The binder covers a face of TusC, a gammaproteobacterial sulfurtransferase complex subunit, where the exposed edge of a β-sheet lies beside a helix. The starting design, an 88-residue minibinder, meets this surface with a short N-terminal strand and two helices. All structures here are models, and every effect on binding comes from a calculation rather than an experiment.

Target sequence: MTENANTAKPAKSRITFISRSAPYGNNRANLCLDMALASAVFEQDVNYVFLDDGVYQLLKGQDAAAIQSKTLGNALETLALYGIENVYADQQSLKKRGINRAELLPGMQLIDSDAVAKLIESADTVFNL

Starting binder sequence: SRFYDASEEAIEILLLRYLLPALERRMGGASPEERREVRRSVRDFARERGPDIFRRFSPRNQDFFLERLSEFFPEDEMEEIRRLLLGR

In silico complex, binder last:
Amino acid sequence: MTENANTAKPAKSRITFISRSAPYGNNRANLCLDMALASAVFEQDVNYVFLDDGVYQLLKGQDAAAIQSKTLGNALETLALYGIENVYADQQSLKKRGINRAELLPGMQLIDSDAVAKLIESADTVFNL
Amino acid sequence: SRFYDASEEAIEILLLRYLLPALERRMGGASPEERREVRRSVRDFARERGPDIFRRFSPRNQDFFLERLSEFFPEDEMEEIRRLLLGR
Repeated sequence: MTENANTAKPAKSRITFISRSAPYGNNRANLCLDMALASAVFEQDVNYVFLDDGVYQLLKGQDAAAIQSKTLGNALETLALYGIENVYADQQSLKKRGINRAELLPGMQLIDSDAVAKLIESADTVFNL
Repeated sequence: SRFYDASEEAIEILLLRYLLPALERRMGGASPEERREVRRSVRDFARERGPDIFRRFSPRNQDFFLERLSEFFPEDEMEEIRRLLLGR
């Protein structure tokens, strides 16, 4: 039961992170990951969504060999280590890039565009990186 | 909901507007053991990833964040956190 309206504050904020950058070429993917991990340490409810070029972070090692970011090689494992279980990948982004489910690391739920929109709409705050 | 695009300011907004207040609420009602667990998690995170995150802050916001954080840590632990985040 939440507090009265005048003094009610949620115990946790719902924060959605949209990771839109490939793991190569800039630090946005790393920054997005670090922001989500910090939020988990401060016990917020985190949704982590791979969208657009961000889905390249999810490729198995063979396909990821061309990606040379040590920091991002363990993104899914690191998210899990910090207790972030609400991890998603946009199906449309995968289709546009010709990425099959068999090429993906485990540890995320594949969702459609309507589900992505709902994750954004339901969040208290969204960070789009 | 509030929506923030990628920028150097996004990390400051997250930490200052959302995470510091959350820490304050978490610590205010916590048992001594829960407080120790939260402090350990923050210190470990500061050691592992803090310098890369924190150098993105303006000097003014670094000082503000550290001053606010110091209200929840014993002095010896806070000195360690300052060294980890500021590289001193």

Each round mutates the template, the best design so far, and is judged against it. Mutated residues always belong to the binder.

## Round 1: positions 22 and 26

Problem. What happens when alanine 22 goes to isoleucine and arginine 26 to lysine, both in the first helix?

Solution. The pair is predicted to be severely damaging. Lys26 keeps the salt bridge to target Glu43 but loses arginine's packing against it. Ile22 leans on target Gln44, while binder Val42 loses contact with target Phe42. Added bulk may shift the helices, though neither mutation is tested alone.

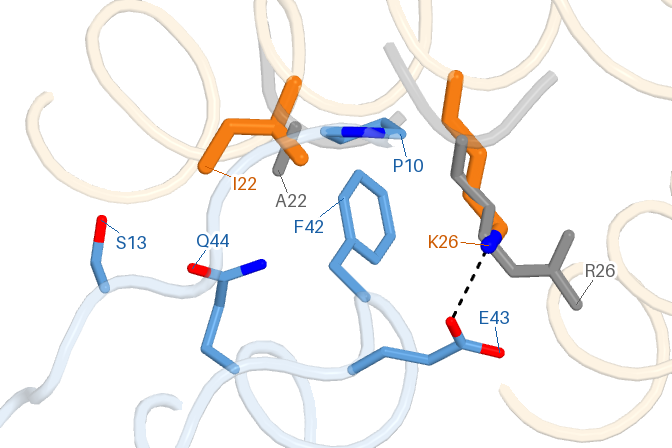
Alanine 22 to isoleucine and arginine 26 to lysine near target Phe42, Glu43 and Gln44, with old side chains gray, new ones orange and target residues blue. The close-ups each come from a single predicted structure, whose polar contacts are dashed; the text counts only contacts that most of the models share.

## Round 2: positions 11 and 14

Problem. How does the first helix take isoleucine 11 to serine and leucine 14 to methionine?

Solution. Predicted binding diminishes sharply. Ser11 still reaches target Met35 but no longer Leu31, while Met14 keeps leucine's partners, target Phe17, Met35 and Phe127. A small polar residue probably covers this hydrophobic patch poorly. Binder Asp52 also comes near the like-charged target Asp34.

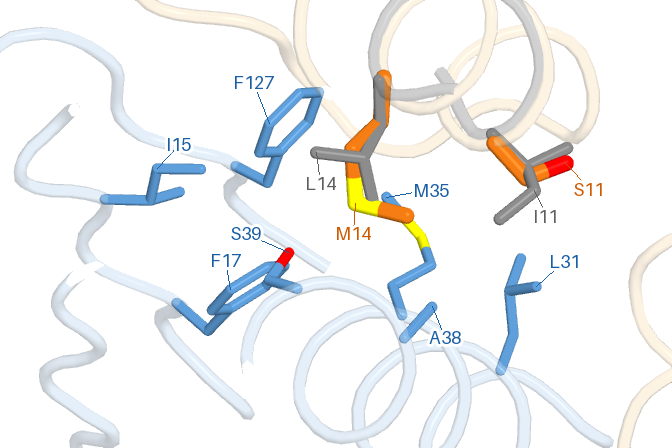
Isoleucine 11 to serine and leucine 14 to methionine, with target Phe17, Leu31, Met35 and Phe127.

## Round 3: positions 5, 14 and 45

Problem. What follows from aspartate 5 to glutamate, leucine 14 to alanine and phenylalanine 45 to glutamate?

Solution. These are expected to hurt badly, and no reliable bound arrangement emerges. In the template, Asp5 hydrogen-bonds to target Asn128, Leu14 fills a hydrophobic patch, and Phe45 lies against target Leu37, Ala38, Val41 and Tyr82. Shrinking one nonpolar side chain and charging another plausibly removes much of the interface's core.

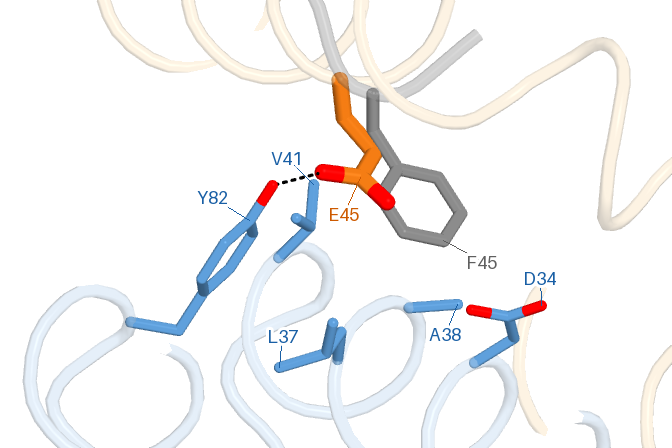
Phenylalanine 45 to glutamate, with target Leu37, Ala38, Val41 and Tyr82.

## Round 4: positions 3, 19 and 23

Problem. What is the effect of phenylalanine 3 to leucine, leucine 19 to alanine and leucine 23 to isoleucine?

Solution. Heavy damage is predicted, with the binder's placement too uncertain to read new contacts. The template's Phe3 rests on target Val126 and Asn128, Leu19 on Ala38, Ser39 and Phe42, and Leu23 on Phe42. Alanine at 19 may leave a cavity, but its share of the loss is unknown.

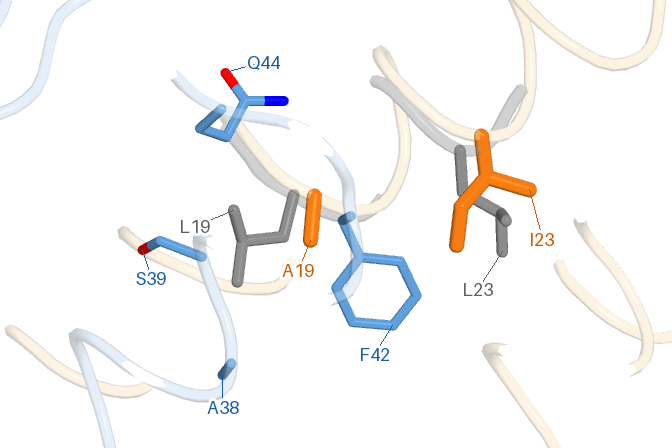
Leucine 19 to alanine and leucine 23 to isoleucine, with target Ala38, Ser39 and Phe42.

## Round 5: positions 5, 14 and 25

Problem. How does the binder fare with aspartate 5 to methionine, leucine 14 to isoleucine and arginine 25 to proline?

Solution. The combination is predicted to diminish binding greatly, and the model cannot settle on a complex. Methionine lacks the polar group that Asp5 offers target Asn128, and isoleucine reshapes the side chain facing target Met35 and Phe127. Arg25 only grazes the target, but proline there could disrupt the first helix.

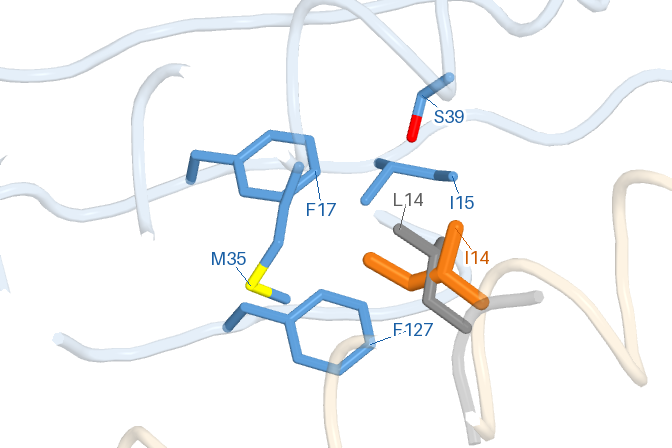
Leucine 14 to isoleucine, with target Phe17, Met35 and Phe127.

## Round 6: positions 2 and 5

Problem. What do arginine 2 to glycine and aspartate 5 to asparagine do in the strand?

Solution. They are predicted to be tolerated, with little change, so the template stays. Gly2 makes the same backbone hydrogen bonds to target Asp124 and Val126, which need no side chain. Asn5 preserves the hydrogen bond to target Asn128, suggesting that aspartate's charge is dispensable.

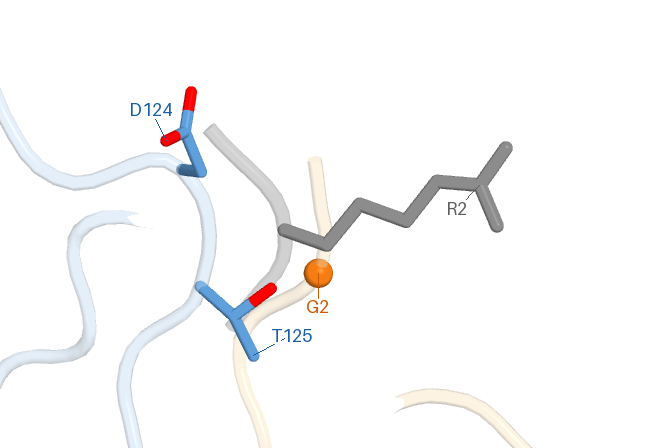
Arginine 2 to glycine, with target Asp124 and Thr125.

## Round 7: positions 41 and 42

Problem. What comes of serine 41 to arginine and valine 42 to isoleucine in the second helix?

Solution. Together they are predicted to boost binding, and both enter the template. Ser41 hardly reaches target Val41, whereas Arg41 hydrogen-bonds to its backbone and forms a salt bridge with target Glu43, resting against that residue. Ile42 maintains valine's contact with target Phe42. The new charge pair is a likely contributor, although a snugger isoleucine may also matter.

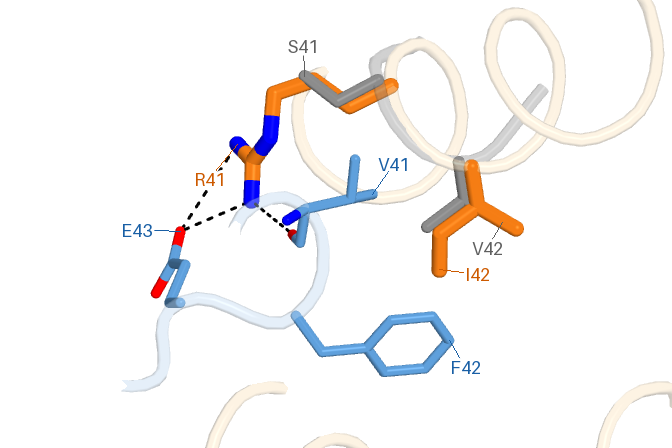
Serine 41 to arginine and valine 42 to isoleucine, with target Val41, Phe42 and Glu43.

## Round 8: positions 13, 45 and 48

Problem. How does the template respond to isoleucine 13 to leucine, phenylalanine 45 to isoleucine and glutamate 48 to asparagine?

Solution. The set is expected to hurt. Leu13 largely withdraws from target Phe127, which Ile13 touches. Ile45 keeps the ring's neighbours but may fill the space less fully, and Asn48, like glutamate, only brushes target Tyr82. Binder Arg41 also rearranges, giving up its packing against target Glu43.

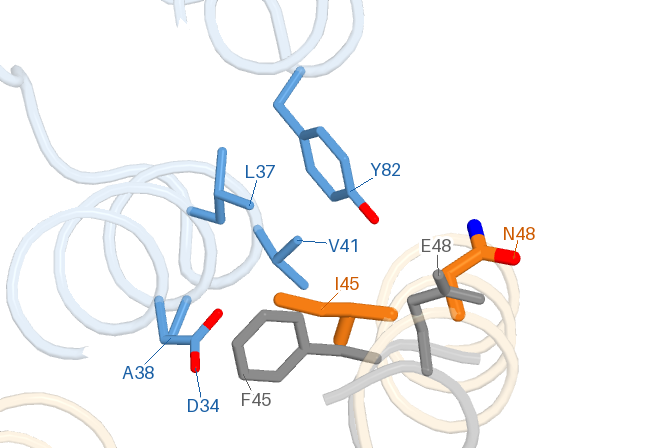
Phenylalanine 45 to isoleucine and glutamate 48 to asparagine, with target Leu37, Ala38, Val41 and Tyr82.

## Round 9: positions 13, 42 and 53

Problem. What results from isoleucine 13 to proline, isoleucine 42 to valine and isoleucine 53 to alanine?

Solution. A large loss of binding is predicted. Pro13 leaves target Phe127 and probably distorts the first helix. Binder Val42 scarcely meets target Phe42, while Ala53 still touches target Asp34. Since the starting design also has valine at 42, that reversion seems unlikely to explain everything.

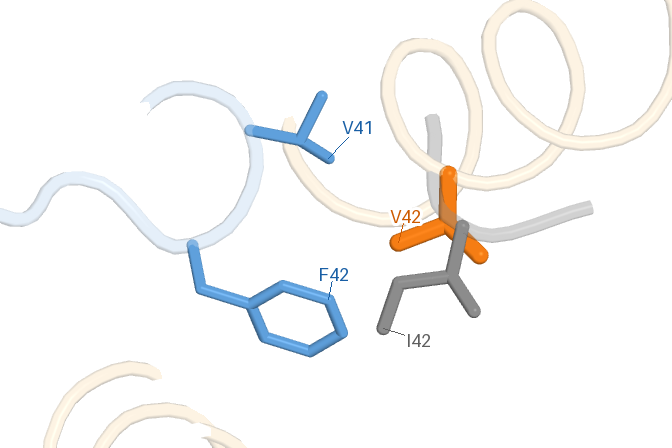
Isoleucine 42 to valine, with target Val41 and Phe42.

## Round 10: positions 11 and 18

Problem. What happens with isoleucine 11 to tyrosine and tyrosine 18 to tryptophan?

Solution. Predicted binding is essentially unchanged, and neither is kept. Tyr11 extends from target Leu31 and Met35 to Asp34 and Ala38. Trp18 adds target Ser13 and Asp124 to the existing Thr125 contact, while binder Arg56 leaves target Leu31. Both sites appear to have room for large rings, but touching more residues brings no net gain.

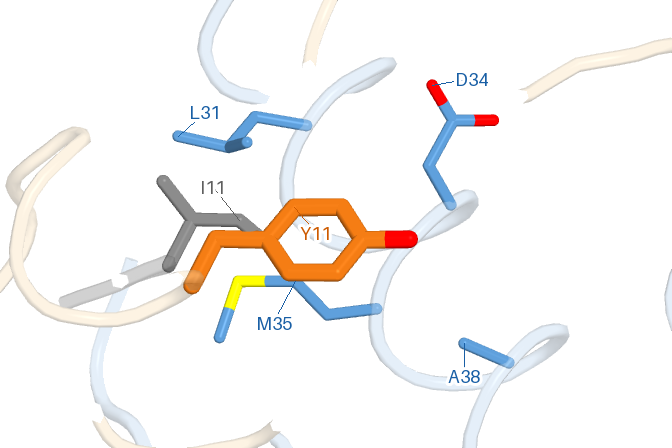
Isoleucine 11 to tyrosine, with target Leu31, Asp34, Met35 and Ala38.

## Round 11: positions 3 and 4

Problem. How does the strand take phenylalanine 3 to isoleucine and tyrosine 4 to valine?

Solution. Both are predicted to be tolerated, without earning a place in the template. Ile3 retains target Val126 but loses Ile120 and Asn128. Val4 loses target Thr125, yet keeps Phe127 and the backbone hydrogen bonds to Val126 and Asn128. β-branched residues suit strands, and the intact backbone pairing probably matters more than the rings.

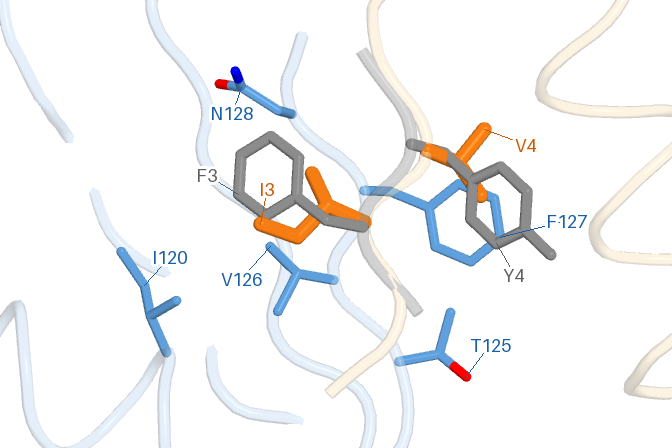
Phenylalanine 3 to isoleucine and tyrosine 4 to valine, with target Ile120, Val126, Phe127 and Asn128.

## Round 12: positions 1, 19 and 56

Problem. What is the effect of serine 1 to lysine, leucine 19 to phenylalanine and arginine 56 to glutamate?

Solution. The trio is expected to hurt considerably. Lys1 loses serine's faint contact with the target. Phe19 keeps target Ala38, Ser39 and Phe42 and adds Gln44, while Glu56 still touches target Leu31. These contacts do not explain the drop, though crowding at 19 or a negative charge near target Asp34 could.

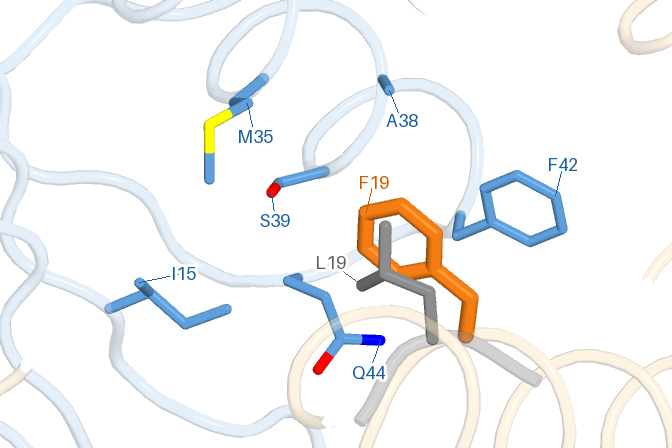
Leucine 19 to phenylalanine, with target Ala38, Ser39, Phe42 and Gln44.

## Round 13: positions 1, 38 and 49

Problem. What follows from serine 1 to glutamine, valine 38 to arginine and arginine 49 to valine?

Solution. Binding is predicted to diminish. Gln1 hydrogen-bonds to the backbone of target Ile120 and Ala123. Arg38 gains a salt bridge to target Glu43, but binder Arg41 loses its own. Val49 lies against target Asp34, Leu37 and Tyr82 without arginine's salt bridge to Asp34. One charge pair is thus exchanged and another lost, which may outweigh the new contacts.

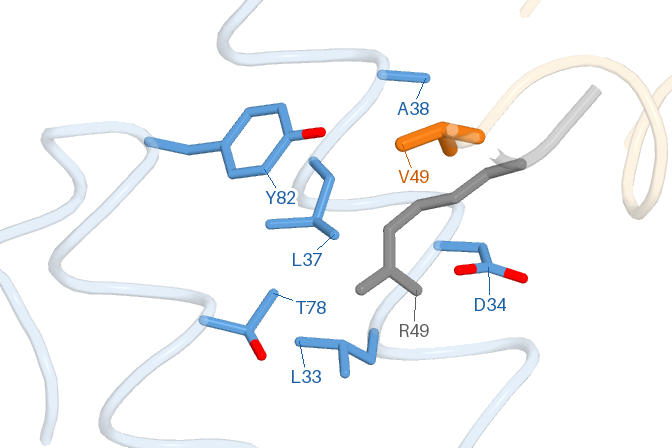
Arginine 49 to valine, with target Asp34, Leu37 and Tyr82.

## Round 14: positions 22 and 41

Problem. How does the design fare with alanine 22 to glutamine and arginine 41 to tyrosine?

Solution. The prediction is strongly damaging. Tyr41 gives up the salt bridge to target Glu43 and the hydrogen bond to the Val41 backbone. Gln22 presses on target Gln44, and binder Phe45 slips off target Leu37 and Tyr82. As in round 1, a larger residue at 22 accompanies lost packing elsewhere, hinting at crowding.

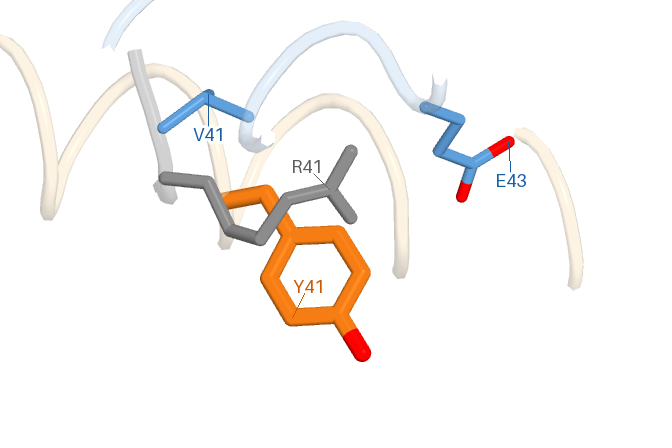
Arginine 41 to tyrosine, with target Val41 and Glu43.

## Round 15: positions 3 and 48

Problem. What do phenylalanine 3 to tyrosine and glutamate 48 to leucine bring?

Solution. They are expected neither to help nor to hurt, and the template stands. Tyr3 gains a hydrogen bond to target Asn128 but loses Ile120, perhaps an even trade. Leu48 stays as marginal to target Tyr82 as glutamate, so its hydrophobicity has little to act on.

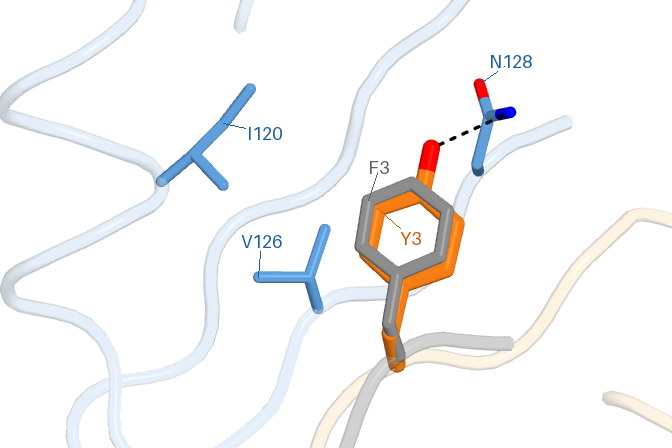
Phenylalanine 3 to tyrosine, with target Ile120, Val126 and Asn128.

## Round 16: positions 3, 4 and 5

Problem. What comes of phenylalanine 3 to tryptophan, tyrosine 4 to histidine and aspartate 5 to histidine?

Solution. The rewritten strand is predicted to be tolerated, with no gain to carry forward. Trp3 additionally reaches the target's Ile18, His4 hydrogen-bonds to target Thr125, and His5 loses the hydrogen bond to target Asn128. The backbone pairing survives, which again may explain the strand's indifference.

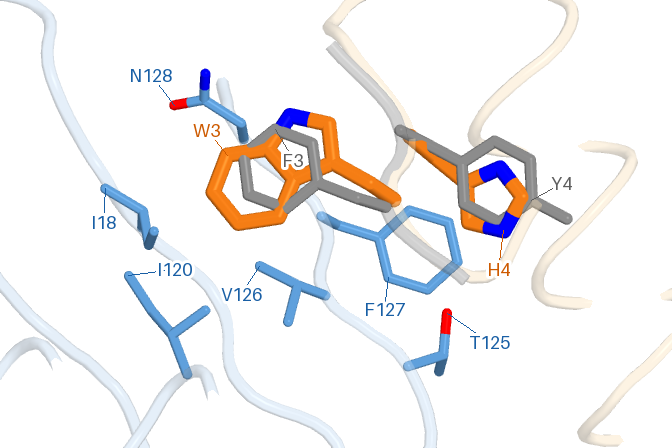
Phenylalanine 3 to tryptophan and tyrosine 4 to histidine, with target Ile18, Thr125, Val126 and Phe127.

## Round 17: positions 49 and 56

Problem. How does the second helix take arginine 49 to glutamate and arginine 56 to isoleucine?

Solution. These are predicted to diminish binding steeply. Glu49 still touches target Leu37, and Ile56 target Leu31, but the salt bridge to target Asp34 becomes a meeting of negative charges, joined by binder Asp52. Repulsion is the likely cause, consistent with the smaller loss when neutral valine occupies 49 in round 13.

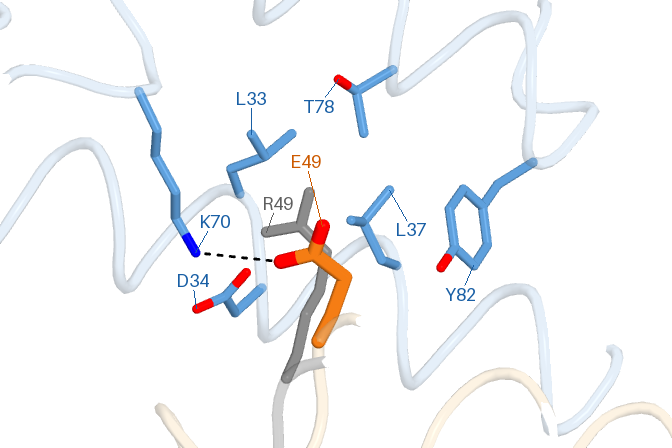
Arginine 49 to glutamate, with target Asp34, Leu37 and Tyr82.

## Round 18: positions 5, 10 and 18

Problem. What results from aspartate 5 to asparagine, alanine 10 to isoleucine and tyrosine 18 to isoleucine?

Solution. The combination is predicted to be advantageous and becomes the template. Ile10 keeps target Met35 and Phe127 and also reaches Leu129. Binder Ile18 adds target Phe127 to the Thr125 contact, while Asn5 holds the hydrogen bond to target Asn128. Since Asn5 makes no evident difference in round 6, the gain probably comes from fuller hydrophobic packing by one or both isoleucines.

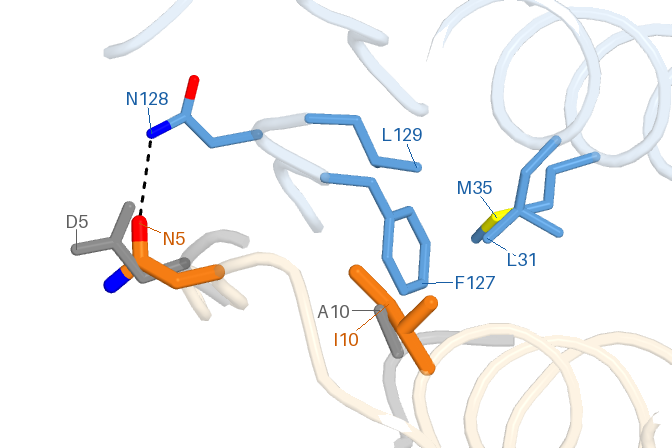
Alanine 10 to isoleucine and aspartate 5 to asparagine, with target Met35, Phe127, Asn128 and Leu129.

## What TusC wants from a binder

The best design overall carries the mutations of rounds 7 and 18: Asn5, Ile10, Ile18, Arg41 and Ile42. It is predicted to bind far better than the starting design, and its interface is modelled with confidence.

Final binder sequence: SRFYNASEEIIEILLLRILLPALERRMGGASPEERREVRRRIRDFARERGPDIFRRFSPRNQDFFLERLSEFFPEDEMEEIRRLLLGR

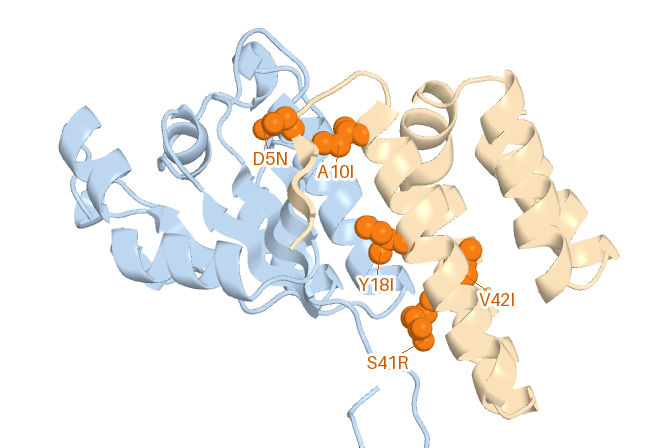
The final complex, with the target pale blue, the binder pale orange and side chains that differ from the start as orange spheres.

The predictions favor a binder strand whose residues 2, 4 and 6 pair through their backbones with target Asp124, Val126 and Asn128. Side chains at binder positions 2 to 5 can vary considerably.

The helices appear more demanding, although mutations come in groups and individual preferences remain inferences. The models favor nonpolar bulk at binder positions 10, 11, 14 and 18, covering target Leu31, Met35 and Phe127. They favor Leu19, Leu23 and Ile42 around target Phe42, and Phe45 against target Leu37, Ala38, Val41 and Tyr82. The target's acidic residues are best met with arginines, at binder 26 and 41 for Glu43 and at 49 for Asp34.

The predictions argue against negative charge near target Asp34, proline in the first helix, enlarging binder Ala22, replacing Leu14 or Leu19, and small or charged substitutes for the hydrophobic residues at the centre of the interface.